Scientist: What surface of the target does the binder cover?

Colleague: A helical face of a PhoU domain-containing protein from Dictyobacter, with both hydrophobic and charged side chains. Every structure and binding outcome here is computed, not measured.

Scientist: The target sequence is: MAGSQVAVLRQQIESICFSMNRGLSGLASGTARHTFIVHKHMELQSAQEQLAHVIGDEKSIVTMCEIYERSVVDG

The starting antibody Fv is: VH: QVQLQESGPGLVKPSETLSLTCAVSGYSIIEMLGWGWIRQPPGKGLEWIGSISLGIFTKYNPSLKSRVTISVDTSKNQFSLKLSSVTAADTAVYYCAGSRSVRRGFDNWGQGTLVTVSS VL: QSVLTQPPSVSAAPGQKVTISCSGSSSIMGSNGVSWYQQLPGTAPKKLIYDDSKRPSGIPDRFSGSKSGTSATLGITGLQTGDEADYYCGTREDVFNVVFGGGTKLEIK

Backbone model:
Amino acid sequence: MAGSQVAVLRQQIESICFSMNRGLSGLASGTARHTFIVHKHMELQSAQEQLAHVIGDEKSIVTMCEIYERSVVDG
Amino acid sequence: QVQLQESGPGLVKPSETLSLTCAVSGYSIIEMLGWGWIRQPPGKGLEWIGSISLGIFTKYNPSLKSRVTISVDTSKNQFSLKLSSVTAADTAVYYCAGSRSVRRGFDNWGQGTLVTVSS
Amino acid sequence: QSVLTQPPSVSAAPGQKVTISCSGSSSIMGSNGVSWYQQLPGTAPKKLIYDDSKRPSGIPDRFSGSKSGTSATLGITGLQTGDEADYYCGTREDVFNVVFGGGTKLEIK
């Protein structure tokens, strides 16, 4: 049960990061780009907070940052 | 070209809060992985104070964490440092810096600003 | 006391080669990339090397980096008087915490 919840929430975070990376590649600078990124950060924070209820604050933040670095960071 | 510039009072009285702002130009602050504050007491080495990742996830040097707050103002493309309850030991040059990846260290640094804590 | 240990100073003549070491525990040095920073007098640090051995664009190849075991090394060849500066290594202690070495003053004599 908890393991299944964690897997679902990890997939949600991965999907948000993937969407963020693709949208940044396709959007020019400006208001639309800024609004897109802000909304994605809000979605990411919401998913992280849900994960925190299952695995705790510290582990959820570490997990989310690891996923972000794999998905979005250049390199 | 990304440019960073620190601003804030150069003199702070003991027990008060040191408050600095870093203005970022040439890049949107929400598009980079992380932003950090580093300080250097006169004649001494570099000390990492803390960083904020993705505009929302903060981490602080354990030796300072009870006194530190780092935040982002996306509308002004700025991020800030507050360090409470300062003493003479907090006298240092304060740098802001940006990082595209935590694995790669800090790519872009501000010029630094001296903050003196004195009565 | 720094988590990363560097010699306090090194010196060499113009045109020579120098190396600067940076050592730490296996937990810090084993899986985390080491960066090197140059701080010229009165200026902000500038990144010279990242991920142990990679140079950012615009850094000349006479600056090199390597890591073996728990020790990282910055190498500088063809020393110029303009290389006189403080040099810092840095890495992550964990996912988020950043640590710097104590710094090494390079004197060109």

Colleague: Numbering runs sequentially along each chain, not by an antibody scheme. Binder residues carry VH or VL, and the rest are the target's. The starting design, our first incumbent, has no reliably predicted placement on the target.

Scientist: What does VH S101D + VH R104S do in CDR-H3?

Colleague: It is predicted to impair binding. The pair adds a negative charge and removes a positive one, which might suit an acidic surface poorly, but neither design docks convincingly enough to tell.

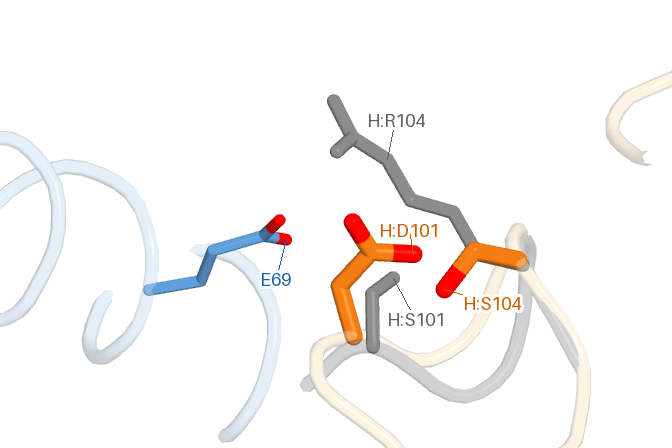
VH S101D + VH R104S near target Glu69, with the old binder laid onto the new pose, old side chains gray, new ones orange and target residues blue. The close-ups each come from a single predicted structure, whose polar contacts are dashed; only those that persist from model to model count as bonds in the text.

Scientist: And VH L33I in CDR-H1 + VL F96W in CDR-L3?

Colleague: The variant ranks about level with the incumbent. It does have a definable position, with VH Ile33 against Cys65, Tyr68 and Glu69 and VL Trp96 grazing Val62. Those contacts bring no predicted gain, so neither swap stays.

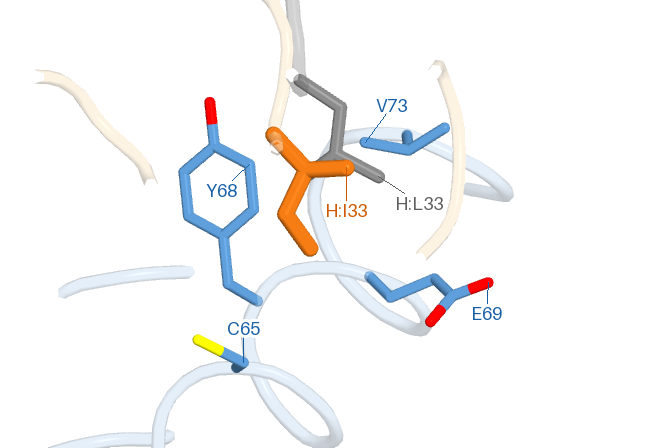
VH L33I with target Cys65, Tyr68, Glu69 and Val73.

Scientist: What about VH L54F, in CDR-H2?

Colleague: Predicted binding is essentially unchanged. An aromatic ring replaces a branched aliphatic side chain, and the placement remains uncertain.

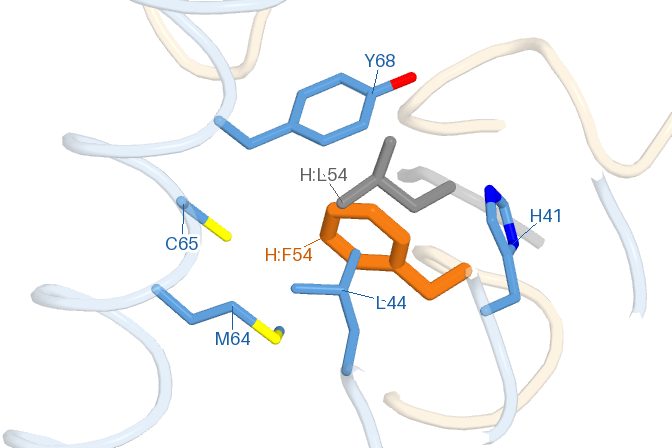
VH L54F with target His41, Leu44, Met64, Cys65 and Tyr68.

Scientist: And the combination VH L54F + VH S101L?

Colleague: It ranks much the same. Extra hydrophobic surface on two loops still leaves no trustworthy interface to read.

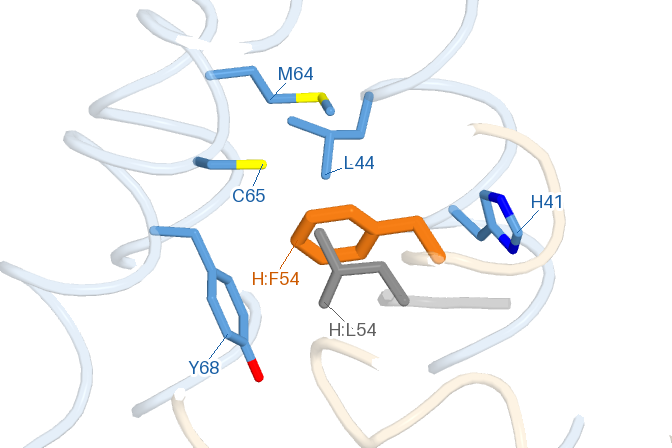
VH L54F from the paired swap, with target His41, Leu44, Met64, Cys65 and Tyr68.

Scientist: How does VH R100V fare in CDR-H3?

Colleague: There is no real predicted change. Trading a long, positive side chain for a short, greasy one leaves the docking unresolved.

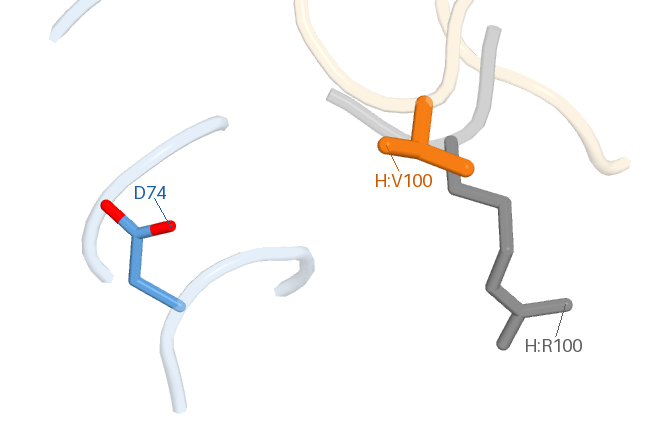
VH R100V with target Asp74.

Scientist: What happens with VH S53Y, in CDR-H2?

Colleague: It is predicted to improve binding and becomes the incumbent. The binder now takes a defined position, with VH Tyr53 resting on Cys65. The ring offers far more surface than serine, which may help settle the loop against the helix.

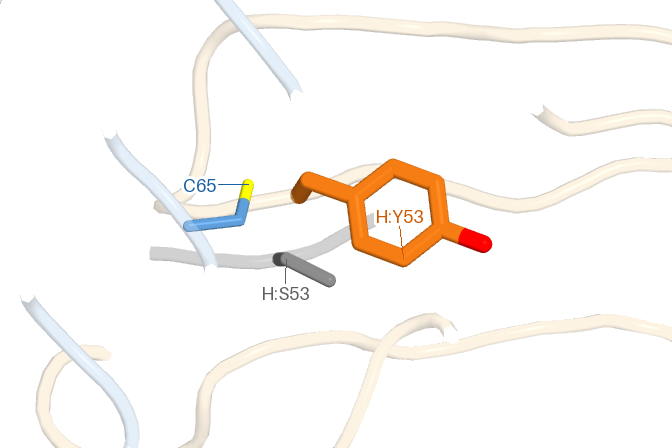
VH S53Y with target Cys65.

Scientist: Within that loop, what about VH L54E + VH K59R?

Colleague: A large predicted loss. In the incumbent, VH Leu54 lies against Met64 and Tyr68, while VH Lys59 brushes Glu58 and Ile61. The variant no longer docks reliably. I suspect the carboxylate is unwelcome on that hydrophobic patch, though the arginine could contribute.

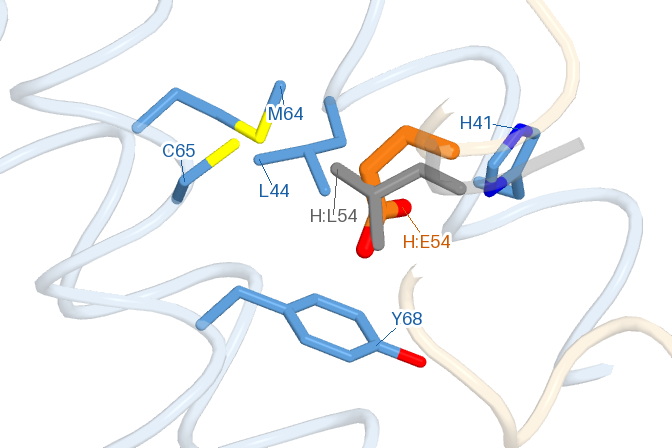
VH L54E with target His41, Leu44, Met64, Cys65 and Tyr68.

Scientist: And VH I30L in CDR-H1 + VH S101Y?

Colleague: That is predicted to boost binding greatly, and both swaps are carried forward. VH Ile30 touches Ile37 and makes backbone hydrogen bonds to His41 and Tyr68, whereas leucine spreads its side chain over Ile37, Val38 and His41. VH Ser101 hydrogen-bonds to Glu69, whereas tyrosine lies along Glu69, Val73 and Asp74 and hydrogen-bonds to Asp74.

Scientist: Does anything else shift?

Colleague: VH Leu33 reaches Glu69, VH Ile56 meets Met64, and the VH Val102 backbone bonds to Glu69. VH Tyr53 leaves Cys65, and VH Phe57 leaves Gln48 and Met64. Broader coverage by the new side chains plausibly explains the gain, but I can't divide the credit.

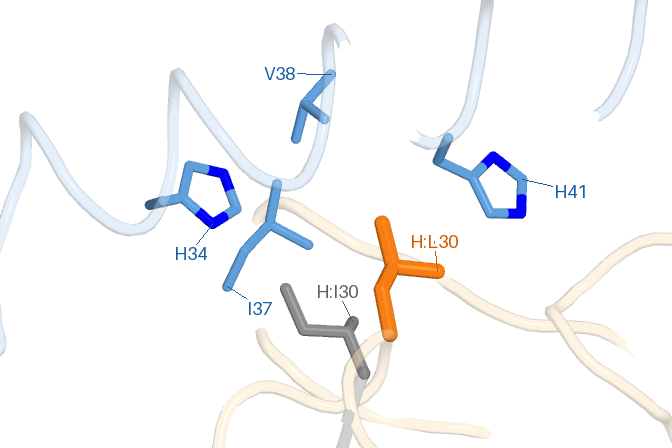
VH I30L with target His34, Ile37, Val38 and His41.

Scientist: What comes of VH L33F + VH L54F?

Colleague: It ranks far worse. VH Leu33 spans Cys65, Tyr68 and Glu69, but phenylalanine keeps only Tyr68. VH Phe54 sits on Ile61, Met64 and Cys65, giving up leucine's contact with Tyr68 and its backbone bond to His41. VH Ile56 loses Met64 and VL Phe96 loses Glu58, despite a new salt bridge from VH Arg104 to Asp74. Two rings may crowd this stretch of helix.

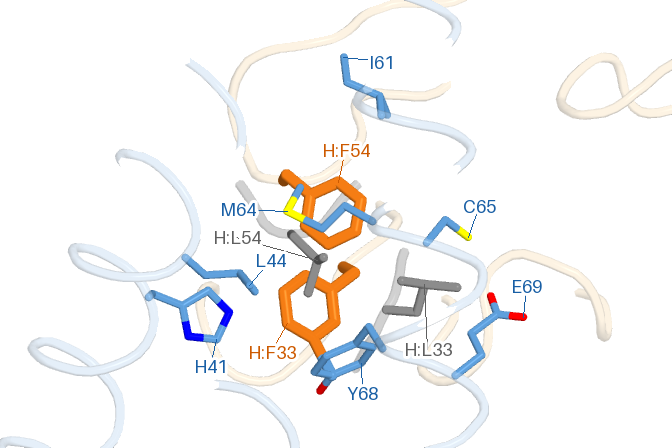
VH L33F + VH L54F with target His41, Leu44, Ile61, Met64, Cys65, Tyr68 and Glu69.

Scientist: How about VH I56T in CDR-H2 + VH Y101D?

Colleague: The pair is predicted to diminish binding sharply. VH Ile56 covers Gln45 and Met64, while threonine only skims Gln45. VH Asp101 loses tyrosine's reach to Val73 and Asp74 and puts a negative charge beside Glu69. VH Leu33 and the VH Val102 backbone also let go of Glu69, and VH Leu54 of Tyr68. Repulsion and lost packing probably both count.

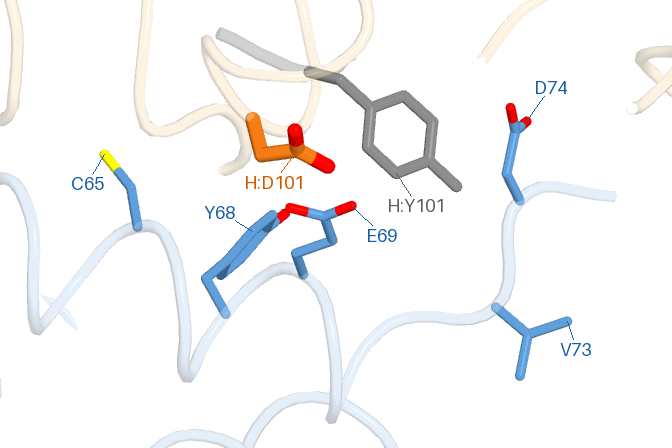
VH Y101D with target Cys65, Tyr68, Glu69, Val73 and Asp74.

Scientist: And VH L30V + VH I56D?

Colleague: It is predicted to bind much worse. Valine, shorter than leucine, loses Ile37 and hardly reaches Val38 and His41. VH Asp56 exchanges isoleucine's packing for a negative charge near Glu49. Either could be costly.

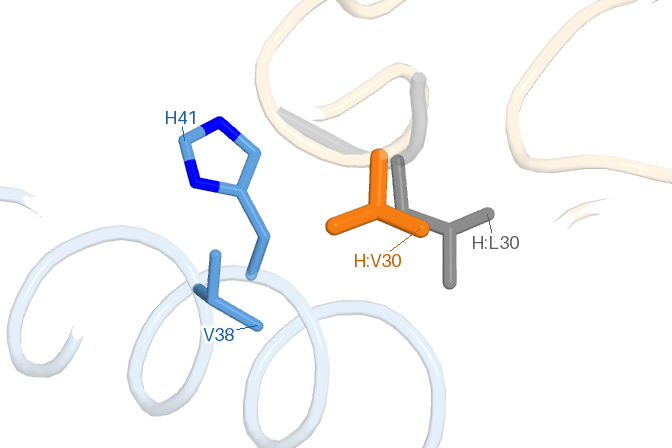
VH L30V with target Val38 and His41, the old binder laid onto the new pose.

Scientist: What does VH L54Y + VH Y101T give?

Colleague: A steep predicted loss. VH Tyr54 keeps Met64 and Tyr68 but lacks the backbone bond to His41. VH Thr101 retains only Glu69, apparently too short for Val73 and Asp74. VH Glu31 also loses Leu24, VH Ile56 loses Met64, and VL Phe96 loses Glu58. Removing the ring at VH 101 is a likely cause, though not an isolated one.

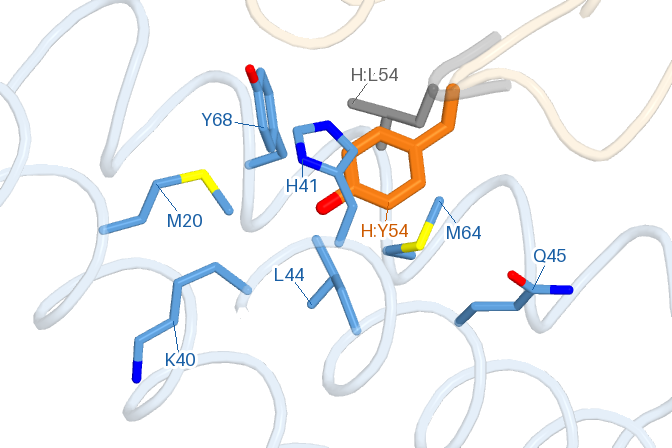
VH L54Y with target Met20, Lys40, His41, Leu44, Gln45, Met64 and Tyr68.

Scientist: What about VH L54M + VH R103K, the latter in CDR-H3?

Colleague: Predicted binding holds roughly steady, and the incumbent stays. Methionine, flexible and hydrophobic, reproduces leucine's contacts with His41, Met64 and Tyr68. Lysine drops the salt bridge from VH Arg103 to Glu66, and VH Ile56 loses Met64, so both contacts look dispensable.

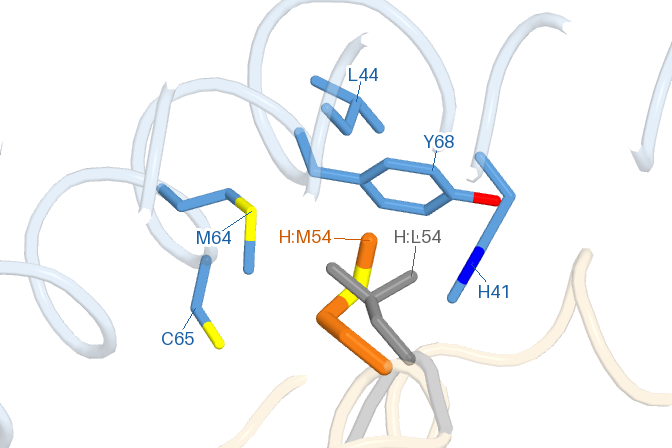
VH L54M with target His41, Leu44, Met64, Cys65 and Tyr68.

Scientist: And VH L54F + VH V102L?

Colleague: A predicted gain, making this the incumbent. VH Phe54 lacks the backbone bond to His41 but adds Cys65 to Met64 and Tyr68. VH Leu102 keeps valine's Cys65 contact and backbone bond to Glu69. VH Phe57 picks up Asp57 and Glu58, while VH Ile56 loses Met64. The larger side chains may fit more snugly around Cys65.

Scientist: So is phenylalanine at VH 54 responsible?

Colleague: I can't say. It ranks level in the starting design, far worse alongside VH L33F and better here, so its value seems to depend on its surroundings.

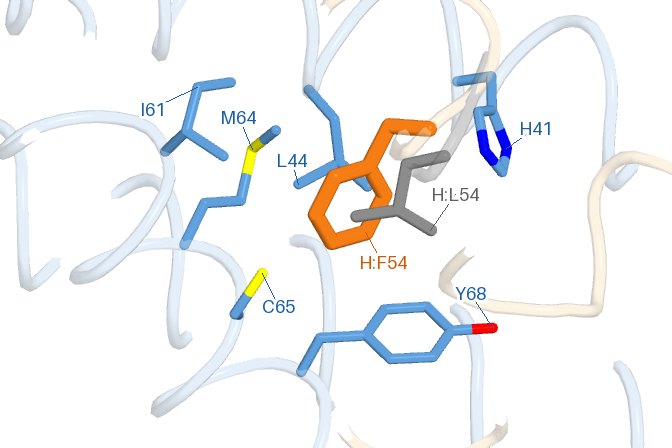
VH L54F with target His41, Leu44, Ile61, Met64, Cys65 and Tyr68.

Scientist: What does VH M32P do in CDR-H1?

Colleague: It ranks worse. VH Met32 has no lasting target contact, and proline just grazes Tyr68. VH Ser28 gains Ile37 and VH Leu102 gains Val62, so the contacts don't explain the loss. Proline may constrain the backbone unfavorably.

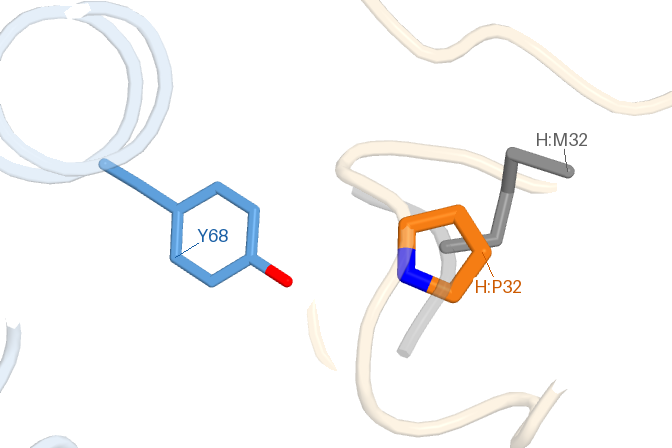
VH M32P with target Tyr68.

Scientist: Which design is best overall?

Colleague: The one carrying VH I30L + VH S53Y + VH L54F + VH S101Y + VH V102L. It ranks far better than the start, with a confidently predicted interface.

Its sequence is: VH: QVQLQESGPGLVKPSETLSLTCAVSGYSILEMLGWGWIRQPPGKGLEWIGSIYFGIFTKYNPSLKSRVTISVDTSKNQFSLKLSSVTAADTAVYYCAGSRYLRRGFDNWGQGTLVTVSS VL: QSVLTQPPSVSAAPGQKVTISCSGSSSIMGSNGVSWYQQLPGTAPKKLIYDDSKRPSGIPDRFSGSKSGTSATLGITGLQTGDEADYYCGTREDVFNVVFGGGTKLEIK

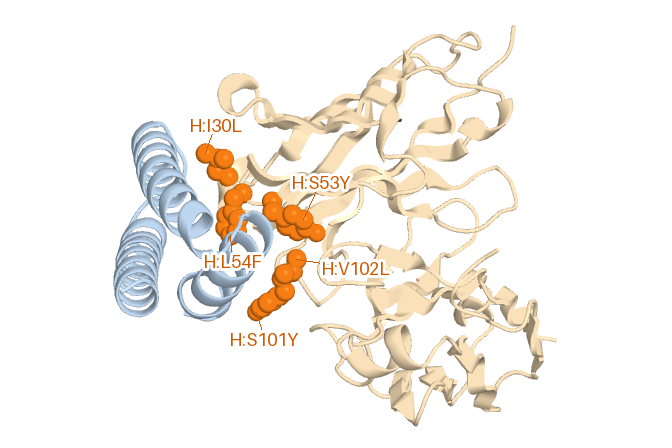
The whole final complex, with the target pale blue, the binder pale orange and side chains that differ from the start as orange spheres.

Scientist: So what does this target want from a binder?

Colleague: The predictions favor broad hydrophobic coverage of its helices. Around Met64, Cys65 and Tyr68, that means leucine at VH 33 and VH 102 and a nonpolar residue at VH 54, best phenylalanine in this combination. VH Leu30 covers Ile37, Val38 and His41, while VH Tyr101 supplies a long side chain that hydrogen-bonds to Asp74. VH Tyr53 helps establish the pose, although its direct contact doesn't last.

VH Ile56 meets Gln45, and VH Phe57 and VL Phe96 cover the area around Glu58 and Ile61. Salt bridges join VH Glu31 to Arg33 and VH Lys59 to Glu58.

Scientist: And what should a designer avoid?

Colleague: The predictions disfavor acidic residues at VH 54, 56 and 101, shorter side chains in place of VH Leu30, VH Ile56 or VH Tyr101, and phenylalanines at VH 33 and 54 together. Those warnings all come from paired swaps. Only proline at VH 32 is predicted to impair binding on its own.